Researcher: The target is the transcription factor Pcc1 from Methanomicrobiales, or possibly one domain of it: MSSETSDVHEAVFRFMPDEPRLIYAAVLPELEDIGRSSASLSLDEDGCLTLSITGEDVPALRAALNTYLRLVMIAEEMQEVILP

The starting binder is a nanobody, numbered sequentially along its chain: DVQLVESGGGLVNPGGSLRLSCAASGRTISGDAMGWFRQAPGKEREFVVAITAGGTTYDAVSLEGRFTISRDNAKNTVYLQINSLRPEDTAVYYCASADPDDLVAILFGDDIDYWGQGTLVTVSS

Predicted starting complex, target first:
Amino acid sequence: MSSETSDVHEAVFRFMPDEPRLIYAAVLPELEDIGRSSASLSLDEDGCLTLSITGEDVPALRAALNTYLRLVMIAEEMQEVILP
Amino acid sequence: DVQLVESGGGLVNPGGSLRLSCAASGRTISGDAMGWFRQAPGKEREFVVAITAGGTTYDAVSLEGRFTISRDNAKNTVYLQINSLRPEDTAVYYCASADPDDLVAILFGDDIDYWGQGTLVTVSS
């Protein structure tokens, strides 16, 4: 079932991990390597991250989001190892 | 044999609050990605909120932070707290679970391992 039906395929999510600045620093440099999709990540004053992704179609959007969320999950796991 | 059962839906006044529950059986959900979706009459099912096994939550920015997911692993249950209810929040709300490696499934509502039957929330006009 398609979640996007407009001329623009977009997903915008908000999340607040335990160490938002660490996640931001780890993930931001990798945005340039996400395929045929456009992605941005912003961090606000309250420690809330907003992930915005646009893609050429729904499969491209899904693939980019999968890549990006894996980076976030890896960053969270490394945070647990480094910070006892 | 795995079931997700939503409850807590009903008729509420605008500006009110409501807490929905999703009790799981047949599987321990503590390691799953869990989410809530909703489907208004005549519309496509849409993502509301999700929580990872690690406890990080994701929500749709368009919902303005009015929806909060939480998990009680001891009760094998996830909750949806809905605040500042509006008539456009009228919908059937569904609980969903997916593999922890497939958080994208929860965000898109595709390739979901298990869906609940849904609970109706009606916000009066």

Where does it sit?

Modeller: Across a site formed by the target's strand from V12 to M16 and its neighbouring helix, which carries L61, R62, L65, N66, L69 and E76. The binder's CDR2 and framework residues F47 and V61 lie mainly along the strand, and CDR3 mainly against the helix. All structures here are modelled, so every effect on binding is a prediction and not a measurement.

Researcher: What happens with T56E and Y58F in CDR2?

Modeller: That mutant is expected to be a weaker binder. Originally, the binder's T56 touches target F15 and hydrogen-bonds to E76, while Y58 rests against target F15 and L69. The mutant has no reliable pose, so its contacts are unknown. A glutamate near the acidic E76 could be repelled, but that is only an inference.

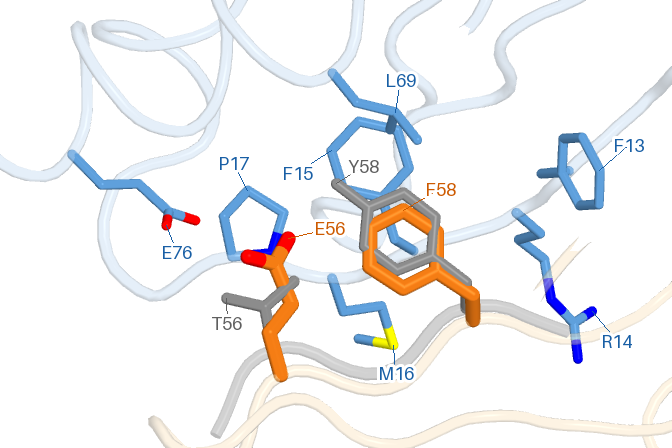
T56E and Y58F near target F15, L69 and E76, with old side chains gray, new ones orange and target residues blue. The close-ups each come from a single predicted structure, whose polar contacts are dashed; the description keeps to bonds found in a majority of the models.

Researcher: And L103F with A105P, in CDR3?

Modeller: They are predicted to impair binding. In the starting design, L103 contacts target L69, and A105 has no lasting partner. Again the mutant cannot be placed with confidence. Proline restricts the backbone and might distort the loop, though this pair cannot separate its effect from the phenylalanine's.

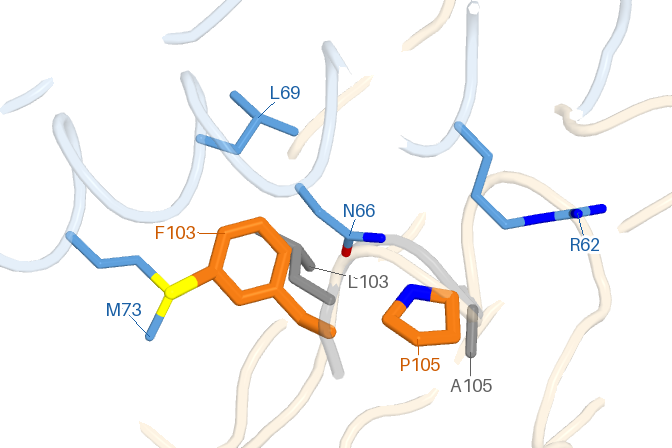
L103F and A105P with target R62, N66, L69 and M73.

Researcher: What if A105P comes with L107R?

Modeller: Expect reduced affinity, with another uncertain pose. The binder's L107 normally lies against target F13 and L69, a greasy setting for a charged arginine. Both mutants containing A105P lack a dependable pose, which casts suspicion on the proline without isolating it.

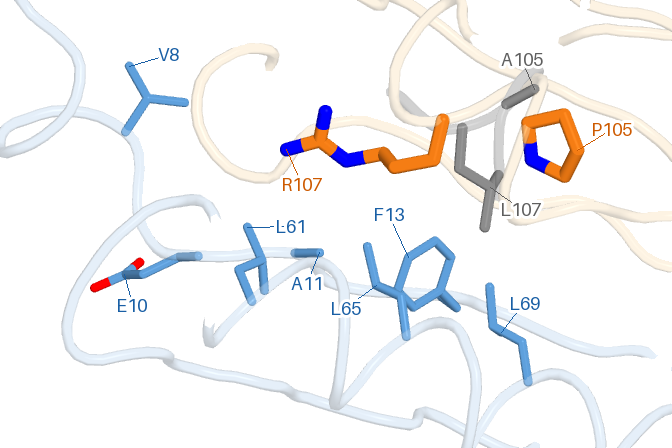
L107R and A105P with target F13, L61, L65 and L69.

Researcher: How about T57W and P100L?

Modeller: Predicted binding is about the same. In CDR2, T57 only grazes target R14, F15 and M16, whereas tryptophan settles against M16. In CDR3, leucine gives up the faint contact of P100 with target M73. The added contact brings no net benefit, and the starting sequence remains the working design.

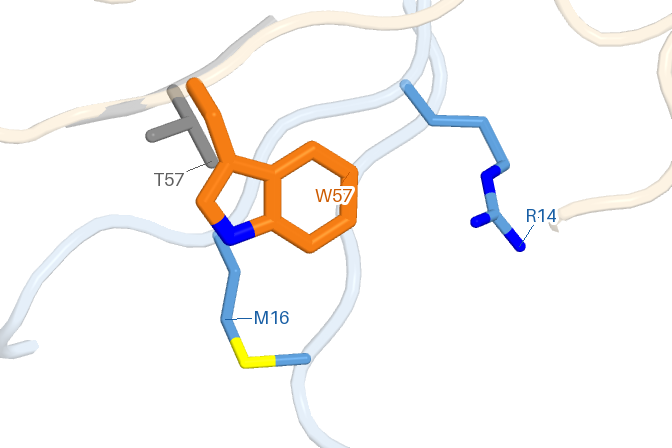
T57W beside target R14 and M16.

Researcher: What do Y58W and V104S do?

Modeller: Together they are expected to enhance affinity. Tryptophan keeps the tyrosine's contacts with target F15 and L69 and also reaches F13 and L51, plausibly filling more of the hydrophobic surface between sheet and helix. In CDR3, V104 leaned on target L65 and N66; serine still touches L65 and hydrogen-bonds to the N66 amide. Either could contribute, and both enter the working design.

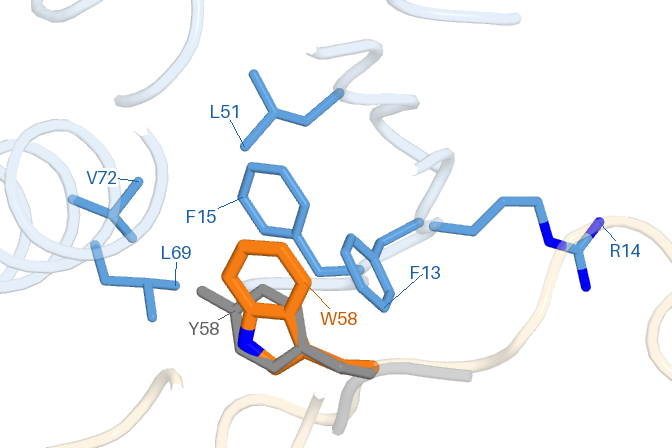
Y58W among target F13, F15, L51 and L69.

Researcher: On that background, what about F108W and G109S in CDR3?

Modeller: The pair is predicted to impair binding. The binder's F108 meets target F13, L61, R62 and L65. Tryptophan retains R62 and L65 and hydrogen-bonds to N66, but loses F13 and L61, while binder S104 loses its own contacts with L65 and N66. The larger ring may fit poorly, despite a new backbone hydrogen bond between binder V61 and target V12. Neither residue at 109 holds a target contact.

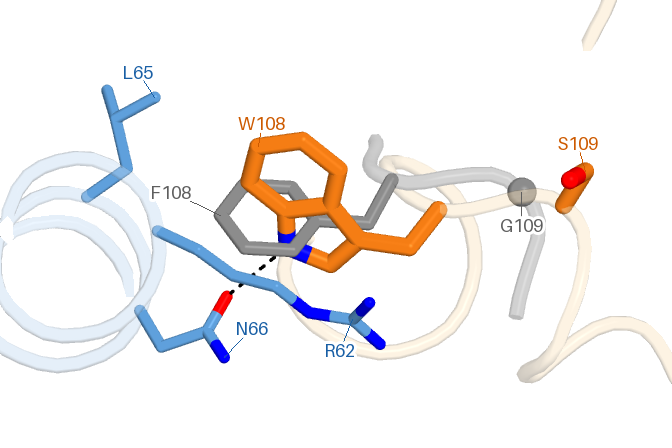
F108W and G109S near target R62, L65 and N66, with the old binder superimposed on the new pose.

Researcher: And T56V with L103F?

Modeller: Affinity is expected to hold roughly steady. Valine, similar in shape to threonine, keeps the contacts with target F15 and P17 but cannot hydrogen-bond to E76. Phenylalanine touches target L69 as leucine did. So that hydrogen bond seems dispensable here, and L103F can be tolerated, which adds to the suspicion of A105P. Neither swap is kept.

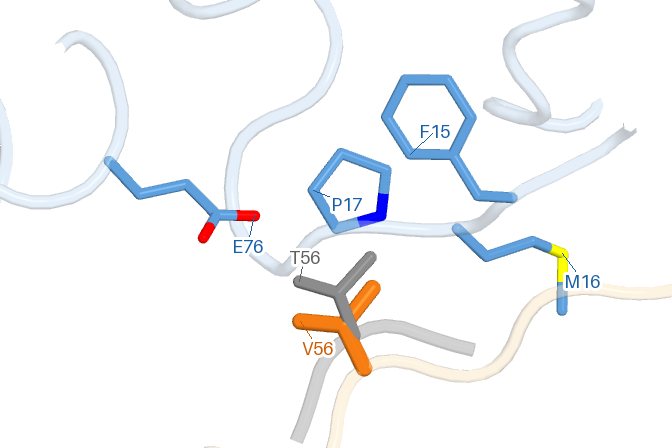
T56V beside target F15, P17 and E76.

Researcher: What about T56D and L103I?

Modeller: This is expected to be a weaker binder than the working design. Aspartate loses the threonine's contacts with target F15, P17 and E76, and puts a negative charge close to target D18 and E76. Isoleucine still meets L69, so repulsion is the likelier cause, consistent with the earlier mutant containing T56E.

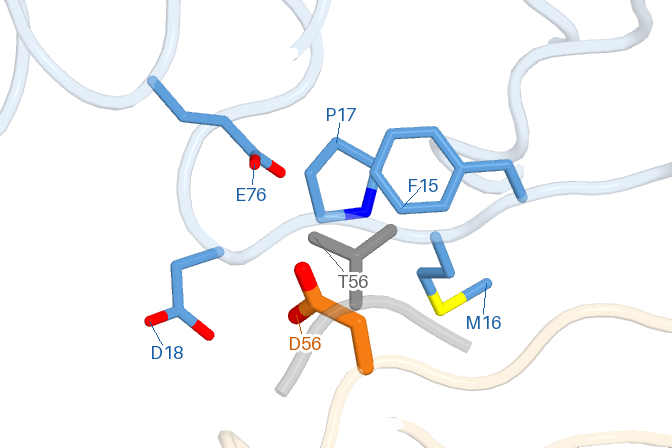
T56D near target P17, D18 and E76.

Researcher: How does W58V with F108Y fare?

Modeller: Binding is predicted to be impaired. Valine retains target F13 and F15 but falls short of L51 and L69. Tyrosine retains target R62 and L65 but loses F13 and L61. The binder's S104 and L107 also leave L65. Although binder T52 gains a hydrogen bond to E76, thinner hydrophobic contact in both loops probably outweighs it.

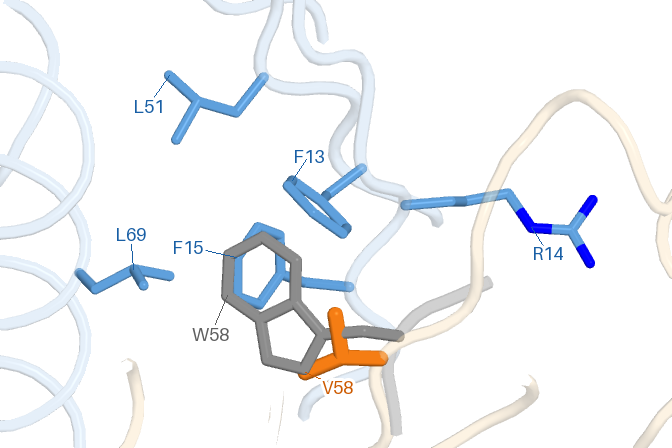
W58V with target F13, F15, L51 and L69.

Researcher: And T56L with D102Q?

Modeller: These swaps are expected to reduce affinity. Leucine keeps target F15 and P17 without the E76 hydrogen bond, and glutamine drops the marginal contacts of CDR3's D102 with target R62 and N66. Binder W58 gains target V72, but binder T57 loses its backbone hydrogen bond to M16. Since valine was tolerated at 56, leucine's extra length may disturb the loop, though D102Q could also matter.

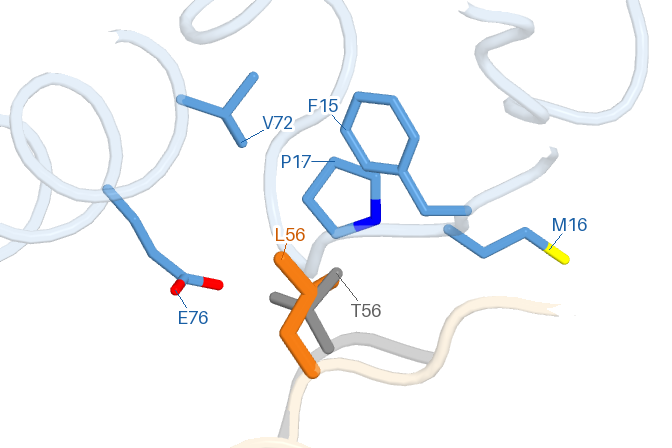
T56L near target F15, M16, P17 and E76.

Researcher: What comes of T57P and S104T?

Modeller: They are predicted to improve binding. Proline preserves the backbone hydrogen bond from position 57 to target M16, adds nonpolar contact with that residue, and may stiffen CDR2 in a useful shape. Threonine keeps the serine's hydrogen bond to target N66 and now rests against R62 and N66 instead of L65. Their shares cannot be separated, and the working design takes both.

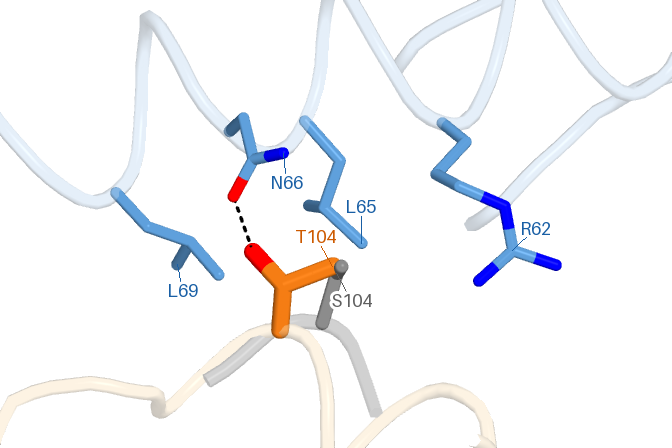
S104T beside target R62, L65 and N66.

Researcher: What about D101N and L107I in CDR3?

Modeller: The prediction is a weaker binder, and the contacts do not explain why. Position 101 only brushes target M73 with either residue. Isoleucine keeps the leucine's contacts with target F13 and L69 and adds L65, while binder V61 gains a backbone hydrogen bond to V12.

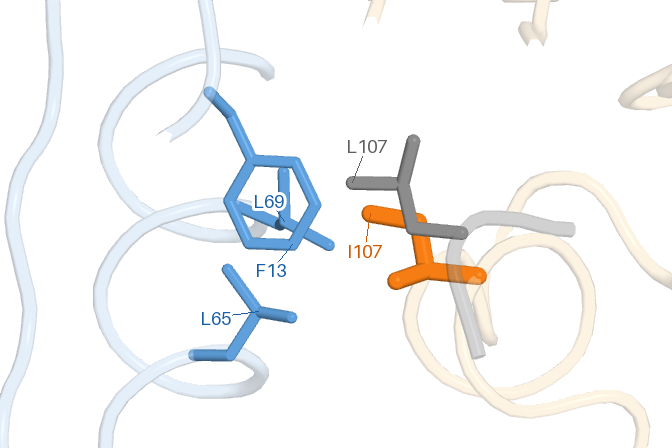
L107I among target F13, L65 and L69.

Researcher: And L107I paired with D110E?

Modeller: That too is expected to reduce affinity. Here isoleucine touches target F13 and L65 but loses L69. Glutamate keeps the salt bridge of CDR3's D110 with target R62, without the aspartate's close packing, and the V61 bond to target V12 reappears. With both L107I mutants falling behind, branching next to the backbone may suit position 107 poorly, though neither isolates the swap.

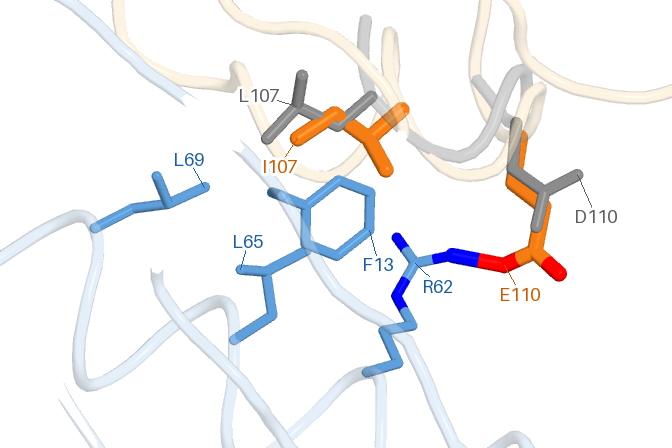
L107I and D110E with target F13, R62, L65 and L69.

Researcher: How about T104I and L107F?

Modeller: Little change in binding is predicted. Isoleucine lies against target L65 and N66, giving up the threonine's R62 contact and N66 hydrogen bond. Phenylalanine meets target F13 and L69 just as leucine does. Binder F108 loses L61, while V61 again bonds to V12. An aromatic ring seems acceptable at 107, and the N66 bond not essential. The working design stays as it is.

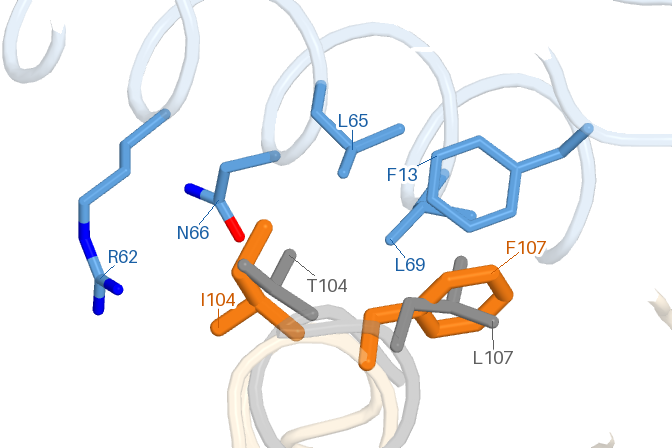
T104I and L107F with target F13, L65, N66 and L69.

Researcher: What happens with L107R and F108D?

Modeller: This mutant is expected to be a far weaker binder. Arginine touches target F13 and L65 but loses L69. Aspartate forms a salt bridge with target R62 in place of the ring's contacts with L61, R62 and L65, and framework F47 loses target F13. Binder T52 and the T56 backbone gain hydrogen bonds to E76, and W58 reaches L65, but these apparently cannot offset putting charges against a hydrophobic patch.

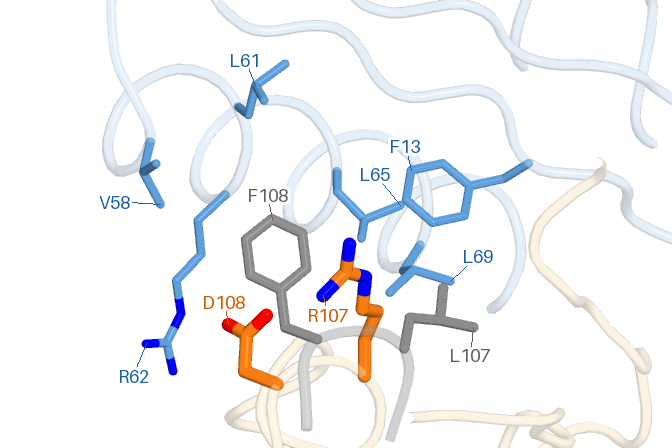
L107R and F108D with target F13, L61, R62, L65 and L69.

Researcher: And W58Y with T104V?

Modeller: Restoring these starting residues is predicted to impair binding. Tyrosine holds target F15 and L69 but loses F13 and L51. Valine touches target L65 and N66, without the R62 contact or the hydrogen bond. Because the T104I mutant lost those too and held steady, the smaller ring at 58 is the likelier cause.

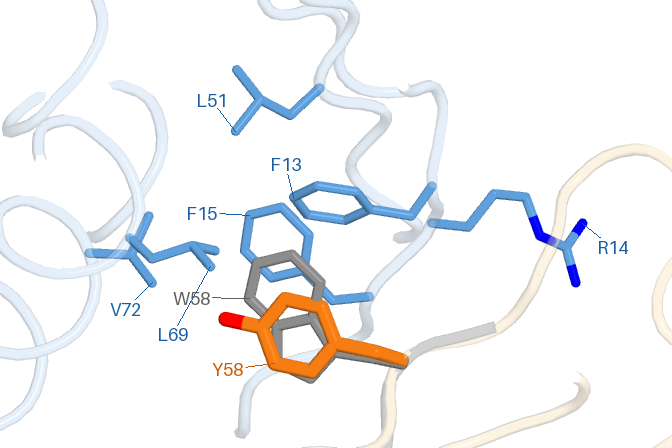
W58Y among target F13, F15, L51 and L69.

Researcher: What do G54R and D59W do in CDR2?

Modeller: They are expected to enhance affinity. Glycine had no lasting target contact, whereas arginine lies against target E76 and forms salt bridges with E76 and E80. Tryptophan gives up the aspartate's salt bridge with target R14, but keeps the backbone hydrogen bond and packing there and extends over F15, M16 and C48. Charge pairing and broader burial may both help, and both swaps join the working design.

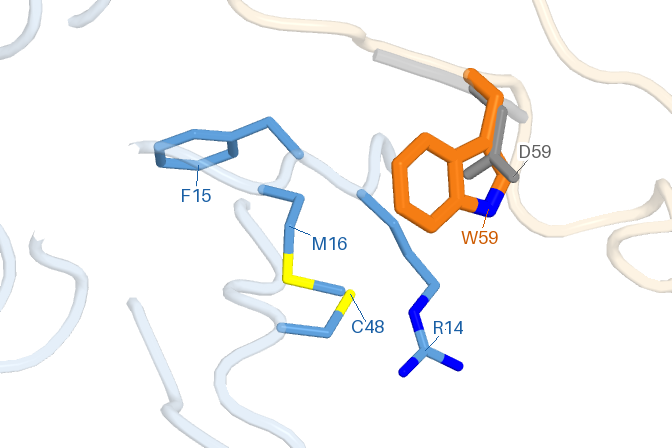
D59W with target R14, F15, M16 and C48.

Researcher: And R54Q with L107G?

Modeller: Affinity is expected to be greatly reduced. Glutamine still touches target E76, but being neutral forms neither salt bridge. Glycine abandons the leucine's contacts with target F13, L65 and L69. Elsewhere, binder W58 trades L51 for L65, W59 loses F15 and T104 loses its N66 hydrogen bond, while A60 gains F13 and V61 bonds to V12. Lost charge pairing and a gap at 107 probably both count.

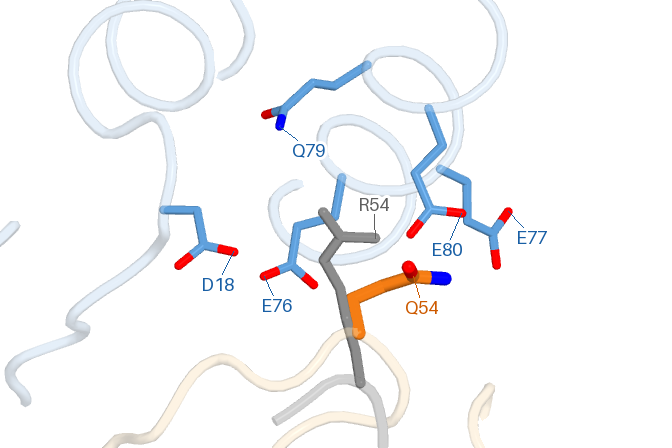
R54Q near target E76 and E80.

Researcher: Which design comes out best overall?

Modeller: The working design carrying G54R, T57P, Y58W, D59W and V104T relative to the start. It is expected to be a far stronger binder than the starting nanobody, and its modelled interface is confident.

Its sequence is: DVQLVESGGGLVNPGGSLRLSCAASGRTISGDAMGWFRQAPGKEREFVVAITARGTPWWAVSLEGRFTISRDNAKNTVYLQINSLRPEDTAVYYCASADPDDLTAILFGDDIDYWGQGTLVTVSS

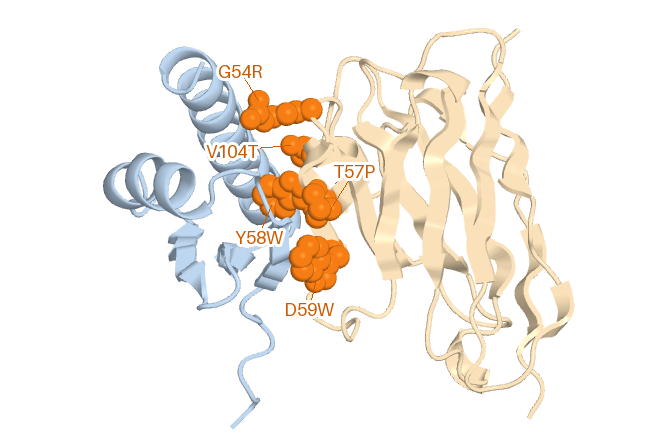
The final complex, with the target pale blue, the binder pale orange and side chains that differ from the start as orange spheres.

Researcher: So what does this target want from a binder?

Modeller: The predictions favor broad hydrophobic cover of target F13, F15, L51, L61, L65 and L69. On the binder, that means tryptophan at 58, leucine or phenylalanine at 103 and 107, and phenylalanine at 108, supported by framework F47 and V61. Along the target's strand, they favor P57 and W59, which combine backbone hydrogen bonds to M16 and R14 with nonpolar contact.

Around that core, they favor complementary charges: binder R54 facing target E76 and E80, and binder D110 and D111 facing R62. Threonine suits both 56 and 104, although valine and isoleucine respectively appear tolerable.

They argue against acids or leucine at 56, smaller residues at 58, proline at 105, arginine, glycine or isoleucine at 107, and tryptophan, tyrosine or aspartate at 108. Since all swaps came in pairs, each preference is an inference, best supported where several mutants agree.